# Fitting a minibinder to an archaeal metal-dependent transcriptional regulator

How does a small helical protein cover a surface where leucines, methionines and phenylalanines lie among polar and charged groups? Burying nonpolar atoms is favorable, but stripping water from a polar group is costly unless a new partner replaces it. This site on an archaeal metal-dependent transcriptional regulator poses that problem for an 86-residue minibinder.

Target sequence: MLSMDLINLGLTEREMDTLLATKKLYGEGWPARVSTISKELNVRPPTVEEYIDSLISKGYIEKNAGVVRLTDMGLEVVRTIERNHRVIETFLYRMGMDKDLACKNAKIMQYHSTEEFINNLCNLLGHPSYCPHGREIPHDSECCSRPQTLEIVLKR

Starting binder: DFDYREFFEEQFEELGFDDPDQQEKLFDFLEQFIEALESGDRNELKDFFLDFIEFFIDFDDEDERRKLLDFLLVLARIMKDYFDSQ

Modelled complex:
């Protein structure tokens, strides 16, 4: 799906952070607003307004009477970011990073990963259902239903 | 008798790394990875991946980052095969 490689969407990291913050606020049972997103991101309200305006123009956010919500496309971007993060985090955790270090480094890579990379990494990991923090890893139905492929065998 | 350098020279061609300076840096990472893997010390593997991620984020070129992701995936597969064979 061409629109689901984050590197091809023309979004900045701060814009994607804004989408994640909006999703988090709704998950906590509150409408998202410039003020609550500002607090969540620790970013001044005028700067959040710029992010929101840009995201509206790109079709990822709608704003009505001061309330910000994700469009269906915005929700798909968030789902992709969450999958990228949690697959990478699980990999890094298994490599020896504790949970916090794995999360920090997954955050560095999450916006720069392709669908192909994440799906192949997910397959290599055995299609884990949960990240090290116990959060569900969003599944790709085509990836997560496939049998594992043969691995490269080191010559002895 | 496995020759990691010969194997990765083939991988560099398949991954599209044509710049000799870049290839040299990737060989430095490969040597670091092999040493970490063979040490049996998970902290050395952790340190390798931290160094690689720092290198990865320094790139501005989207196509070069994609190639680095492919390189990282090859390393991850080798590591899994290595530990599965122990």
């Amino acid at each position: 799906m061409l629109s689901m490689d984050l590197i091809n969407l023309g979004l900045t990291e701060r814009e994607m952070d804004t989408l994640l913050a909006t999703k988090k606020l709704y998950g906590e049972g509150w409408p998202a607003r410039v003020s609550t997103i500002s607090k969540e991101l620790n970013v001044r309200p005028p700067t959040v307004e710029e992010y929101i305006d840009s995201l509206i123009s790109k079709g990822y956010i709608e704003k009505n009477a001061g309330v910000v919500r994700l469009t269906d496309m915005g929700l798909e971007v968030v789902r992709t970011i969450e999958r990228n993060h949690r697959v990478i985090e699980t990999f890094l955790y298994r490599m020896g990073m504790d949970k916090d270090l794995a999360c920090k480094n997954a955050k560095i890579m999450q916006y720069h990963s392709t669908e192909e990379f994440i799906n192949n990494l997910c397959n290599l990991l055995g299609h884990p259902s949960y990240c090290p923090h116990g959060r569900e890893i969003p599944h790709d139905s085509e990836c997560c239903s496939r049998p594992q492929t043969l691995e490269i065998v080191l010559k002895r | 008798d496995f020759d990691y350098r010969e194997f990765f020279e083939e991988q560099f061609e398949e991954l599209g790394f044509d710049d000799p300076d870049q290839q040299e840096k990737l060989f430095d990472f490969l040597e670091q990875f092999i040493e970490a893997l063979e040490s049996g010390d998970r902290n050395e593997l952790k340190d390798f991946f931290l160094d690689f991620i720092e290198f990865f984020i320094d790139f501005d070129d989207e196509d070069e980052r994609r190639k680095l992701l492919d390189f990282l995936l090859v390393l991850a597969r080798i590591m899994k095969d290595y530990f599965d064979s122990q």

The binder begins with helix 3 against target residues from F91 to H112, and helix 4 mainly along H112 to L124. Each mutant is compared with the parent, the best design so far. All structures and outcomes here are computed, and none has been checked by experiment.

## 1. I53V

Is there any binding benefit from I53V, in helix 3?

Result: None, it is a predicted liability. Binder I53 nestles among target L92, N105, I108 and M109, whereas the mutant cannot be placed reliably. Valine is one carbon smaller, which may loosen the fit in this particular parent. The swap is dropped.

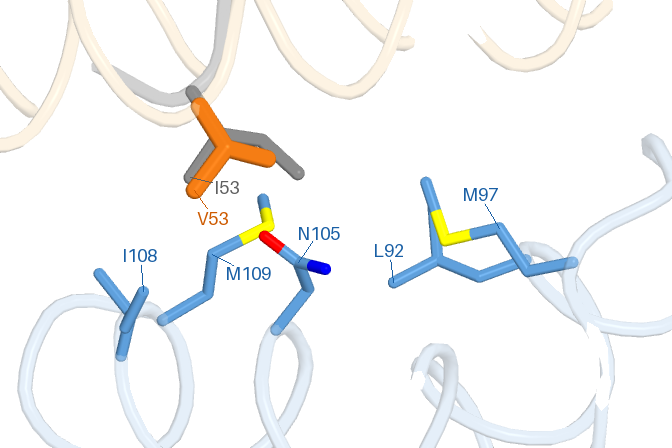
I53V beside target L92, N105, I108 and M109, with the old side chain gray, the new one orange and target residues blue. Each close-up shows one of several predicted models, with close polar atoms joined by dashes; the description keeps to bonds found in a majority of the models.

## 2. R66L

Does R66L, in helix 4, weaken the interaction with the target?

Result: No, the modelled interaction tightens. Arginine has no steady partner, while leucine rests against target I7. The binder also shifts, bringing its F7 against target L154. Added nonpolar contact plausibly explains the gain, and this mutant becomes the parent.

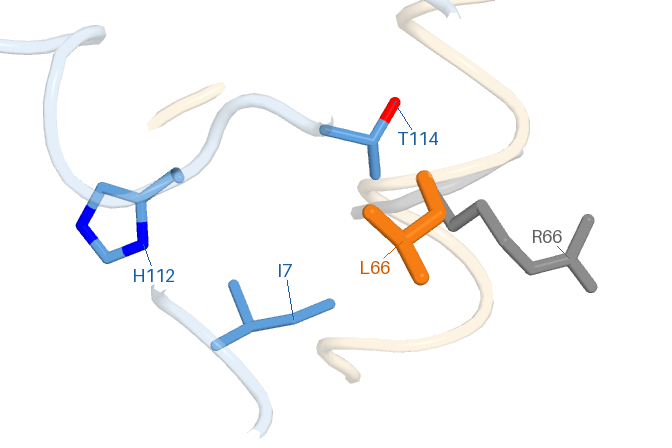
R66L with target I7, H112 and T114.

## 3. L69N

Is it true that L69N, in helix 4, would leave binding unaffected?

Result: No, predicted binding drops sharply. Binder L69 lies against target F117, and with asparagine no convincing complex emerges. A polar amide is probably a poor substitute for leucine beside that aromatic ring. Leucine stays.

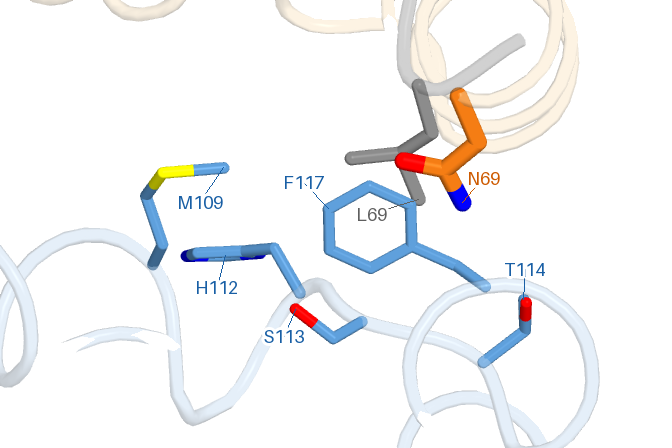
L69N overlaid on the parent's pose, near target S113 and F117.

## 4. R77Q

Does binding gain anything from R77Q, in helix 4?

Result: No predicted benefit, and no harm. Arginine touches target L124 and L150, while glutamine keeps only L150. Neither the charge nor the longer reach seems important here. The parent is unchanged.

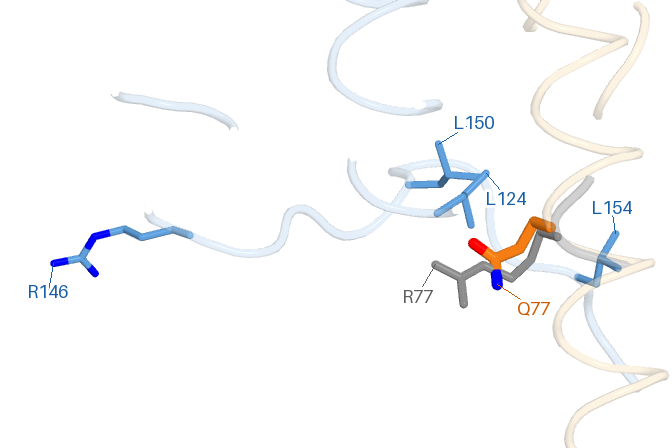
R77Q with target L124 and L150.

## 5. L50Y

Does L50Y, in helix 3, loosen the binder's hold?

Result: Yes, the computed interaction is much weaker. Binder L50 fits against target M97 and L101, but the mutant has no dependable placement. Tyrosine's rigid ring and hydroxyl may be too bulky or polar for this spot, and the swap is discarded.

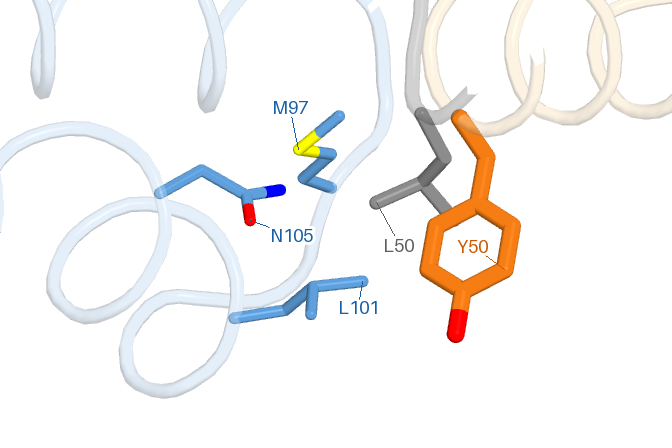
L50Y with target M97, L101 and N105.

## 6. F7M/F8Y/L73Q

Would binding stay the same with F7M/F8Y/L73Q, spanning helices 1 and 4?

Result: No, it is predicted to fall steeply, so the parent stands. Before the swaps, binder F7 meets target L154, binder F8 has no steady partner, and binder L73 covers target F117, N120 and L121. Afterward the docking is uncertain. Making position 73 polar is a reasonable suspect, but its effect is not isolated.

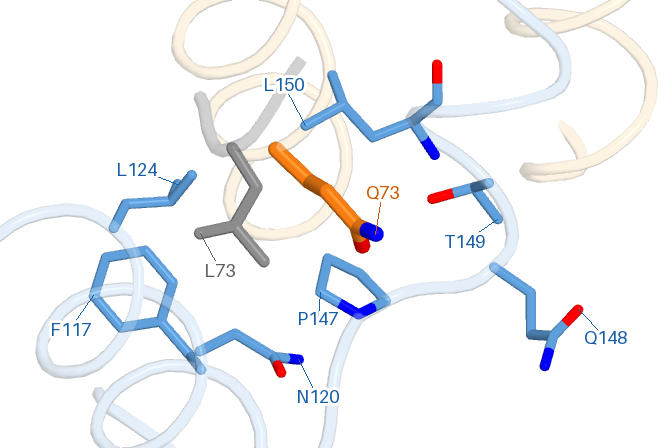
L73Q overlaid on the parent's pose, near target F117, N120 and L124.

## 7. L15H

Any binding benefit from L15H, in helix 1?

Result: None, predicted binding suffers and leucine is retained. Binder L15 only grazes target T149 and V153, and histidine makes no lasting contact. So small a change in contacts does not readily explain the loss.

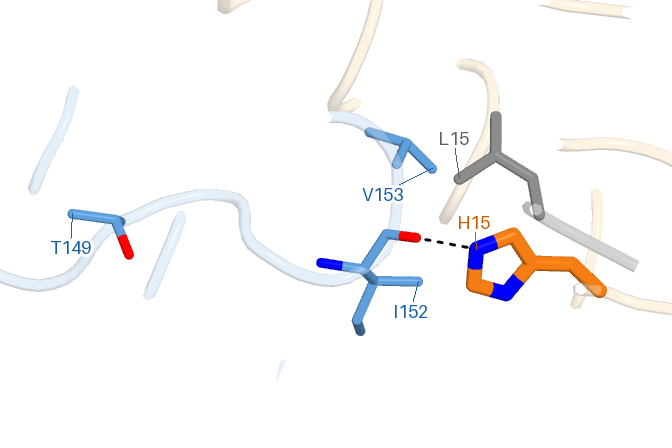
L15H with target T149, I152 and V153.

## 8. I57D

Does I57D, in helix 3, weaken the interaction?

Result: No, it is predicted to strengthen. Isoleucine contacts target I108 and H112, whereas aspartate keeps only I108. Binder E62 and R65 now settle against target H112, with R65 forming a hydrogen bond, while binder F7 leaves target L154. The histidine may be better served by these polar neighbors. This mutant is the new parent.

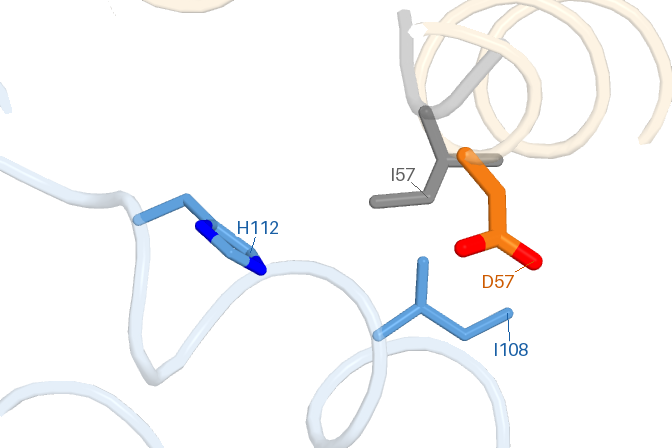
I57D with target I108 and H112.

## 9. F49W/F56I/L69I

Is binding indifferent to F49W/F56I/L69I, in helices 3 and 4?

Result: No, computed binding drops greatly, and the swaps are rejected. In the parent, F49 sits on target F91 and M95, F56 on target M109 and H112, and L69 on target S113 and F117. The mutant finds no trustworthy arrangement. All the replacements are hydrophobic, which suggests that shape matters too, though no single swap can be blamed.

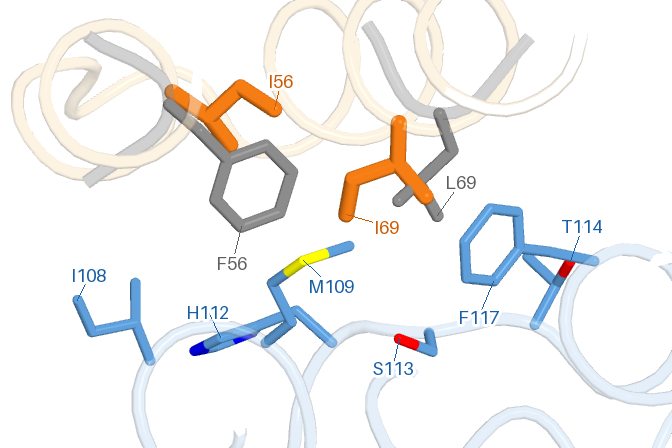
L69I and F56I with target M109, H112, S113 and F117.

## 10. L72D

Does L72D, in helix 4, offer a binding advantage?

Result: No, it is a severe predicted liability. Binder L72 leans on target F117, and the aspartate mutant cannot be docked with confidence. Burying a carboxylate against that ring would probably cost hydration with nothing in return. The parent keeps leucine.

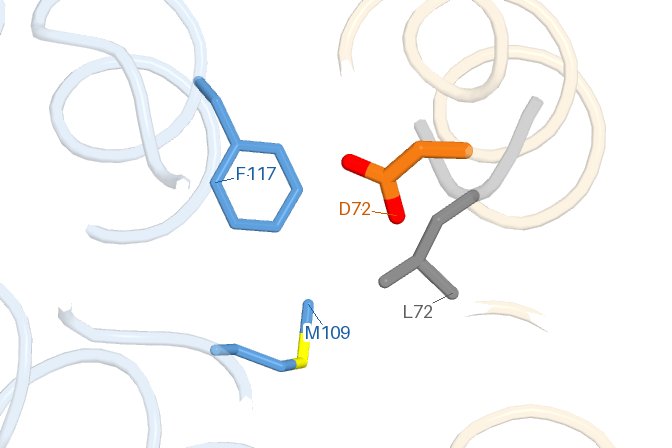
L72D overlaid on the parent's pose, near target M109 and F117.

## 11. E14R

Is the interaction weaker with E14R, in helix 1?

Result: No, the modelled interaction is essentially unaffected. Glutamate touches target R156, and arginine gives up that contact. Since even a charge reversal is tolerated, the pairing seems to contribute little. The parent remains as it is.

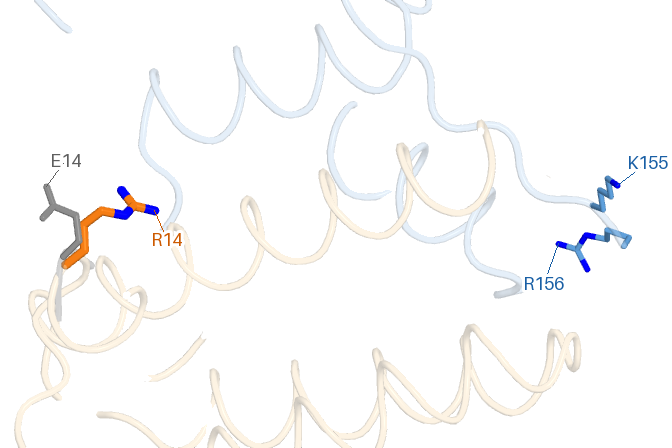
E14R with target K155 and R156.

## 12. Q11M/R42K/K80G

Would Q11M/R42K/K80G, in helices 1, 3 and 4, leave binding unaffected?

Result: Yes, predicted binding is about the same. Binder position 11 loses a faint touch on target L154, and position 80 loses target L124. At binder position 42, arginine brushes target M95 and G96, while lysine hydrogen-bonds to the backbone of target R94. These effects may be small or may cancel. None of the swaps is kept.

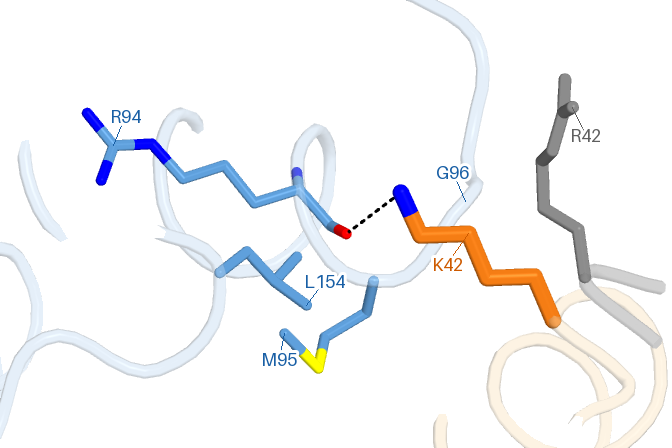
R42K with target R94, M95 and G96.

## 13. I53V

Is there a benefit from I53V now that the parent carries I57D/R66L?

Result: No benefit and no harm are predicted. Valine holds on to target N105 and I108 but lacks isoleucine's reach to L92 and M109. The same swap hurts the starting design, so the revised interface may compensate for the smaller side chain. Isoleucine stays.

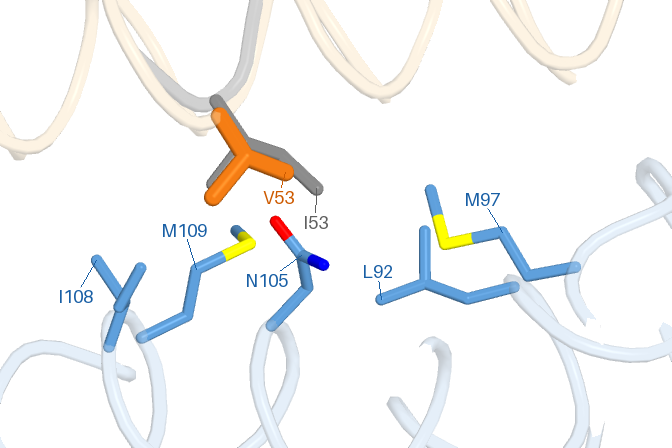
I53V with target L92, N105, I108 and M109.

## 14. L50W/I53S/L69M

Does L50W/I53S/L69M, in helices 3 and 4, weaken the interaction?

Result: Yes, the predicted loss is large, and the parent stands. Binder L50 normally meets target M97 and L101, I53 the patch around target I108, and L69 target S113 and F117. The mutant has no clear binding position. Extra bulk at 50, polarity at 53 and altered shape at 69 could each contribute.

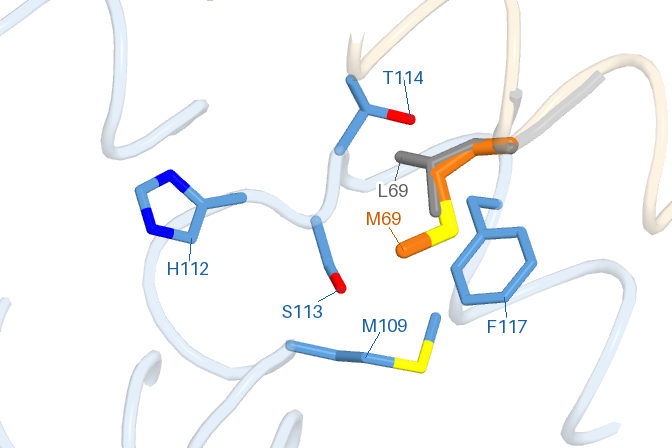
L69M overlaid on the parent's pose, near target S113 and F117.

## 15. E62S

Is it true that E62S, in helix 4, makes no difference to binding?

Result: Yes, computed binding hardly moves. Glutamate lies against target H112 and hydrogen-bonds to it, while serine has no stable contact. That bond appears dispensable, perhaps because water can replace it. The swap is not adopted.

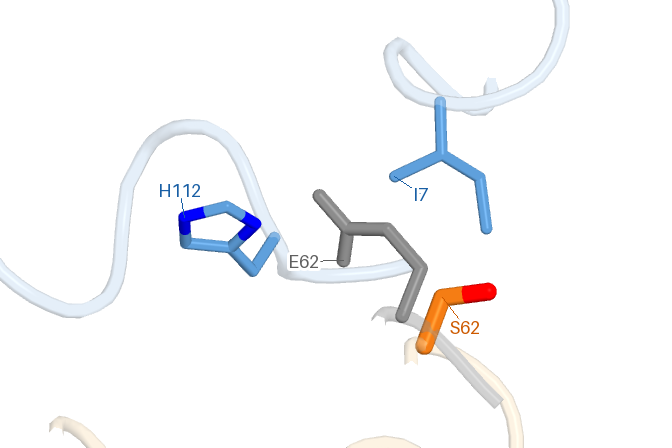
E62S with target I7 and H112.

## 16. E14R/A76L/R77Q

Any binding benefit from E14R/A76L/R77Q, in helices 1 and 4?

Result: Yes, a predicted benefit, and all three swaps pass into the parent. Binder A76 scarcely reaches target L124, whereas leucine presses against both target F91 and L124. Binder position 14 loses target R156, position 77 loses a light touch on target L150, and binder D70 comes close to the like-charged target E116.

Because E14R and R77Q are each neutral alone, fuller packing by L76 is the likeliest explanation, although A76L is not tested by itself.

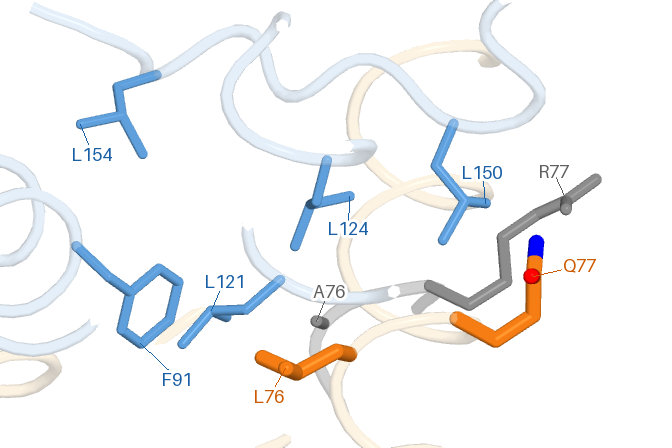
A76L and R77Q with target F91, L124 and L150.

## 17. L45I

Does L45I, in helix 3, weaken the binder's grip?

Result: No, the predicted interaction is much the same. Both isomers rest on target M95, so this contact seems tolerant of where the side chain branches. The parent retains leucine.

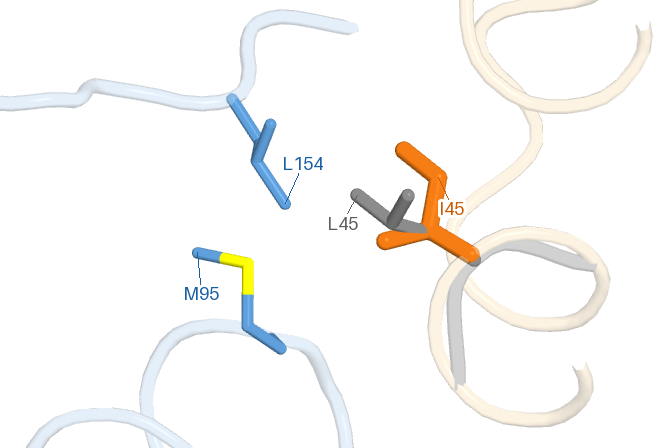
L45I with target M95 and L154.

## 18. R42H/K46V/R65H

Would R42H/K46V/R65H, in helices 3 and 4, leave binding as it is?

Result: No, modelled binding falls a long way, and the mutant is set aside. Binder position 42 trades its hydrogen bond to the target R94 backbone for contact with target L154 and R156. Binder V46 preserves lysine's contacts with target G96 and M97. Binder H65 still touches target H112 but loses arginine's hydrogen bond. Histidine may be too short to make these bonds, though the swaps cannot be judged separately.

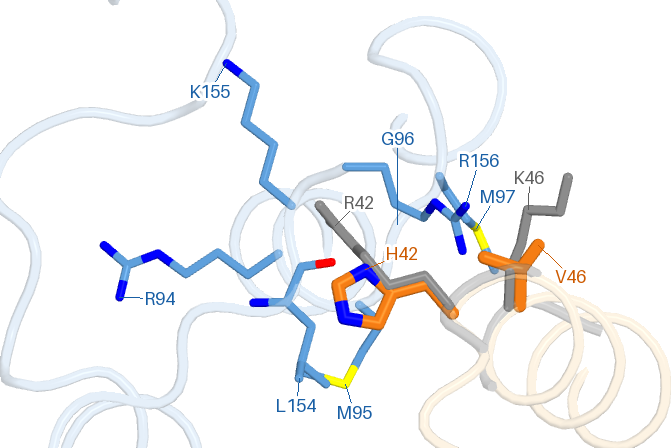
R42H and K46V with target R94, G96, M97, L154 and R156.

## What this target wants

The best design is mutant 16, which carries E14R/I57D/R66L/A76L/R77Q. It is predicted to bind far better than the start, with a confidently modelled interface.

Final binder: DFDYREFFEEQFERLGFDDPDQQEKLFDFLEQFIEALESGDRNELKDFFLDFIEFFDDFDDEDERLKLLDFLLVLLQIMKDYFDSQ

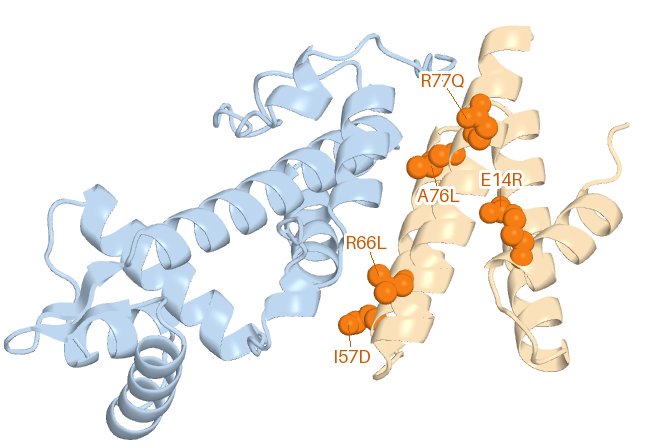
The whole final complex, with the target pale blue, the binder pale orange and side chains that differ from the start as orange spheres.

The predictions favor a closely fitted hydrophobic face on helices 3 and 4. On helix 3, that means aromatic F49 against target F91, L92 and M95, aliphatic L50 against target M97 and L101, I53 beside target I108, and F56 on target M109 and H112. On helix 4, it means leucines at 69, 72 and 73 around target F117, extended by L66 on target I7 and probably helped by L76 on target F91 and L124.

Around that face, the predictions favor aspartate over isoleucine at binder position 57, and appear to favor long hydrogen-bond donors at 42 and 65, reaching the target's R94 backbone and H112. Binder positions 14, 62 and 77 tolerate the polar replacements tried. The changes to avoid are polar or charged side chains facing target F117, a bulky ring at binder position 50 and histidine at 15. Even trimming binder I53 to valine deserves caution, because its predicted cost depends on the rest of the design.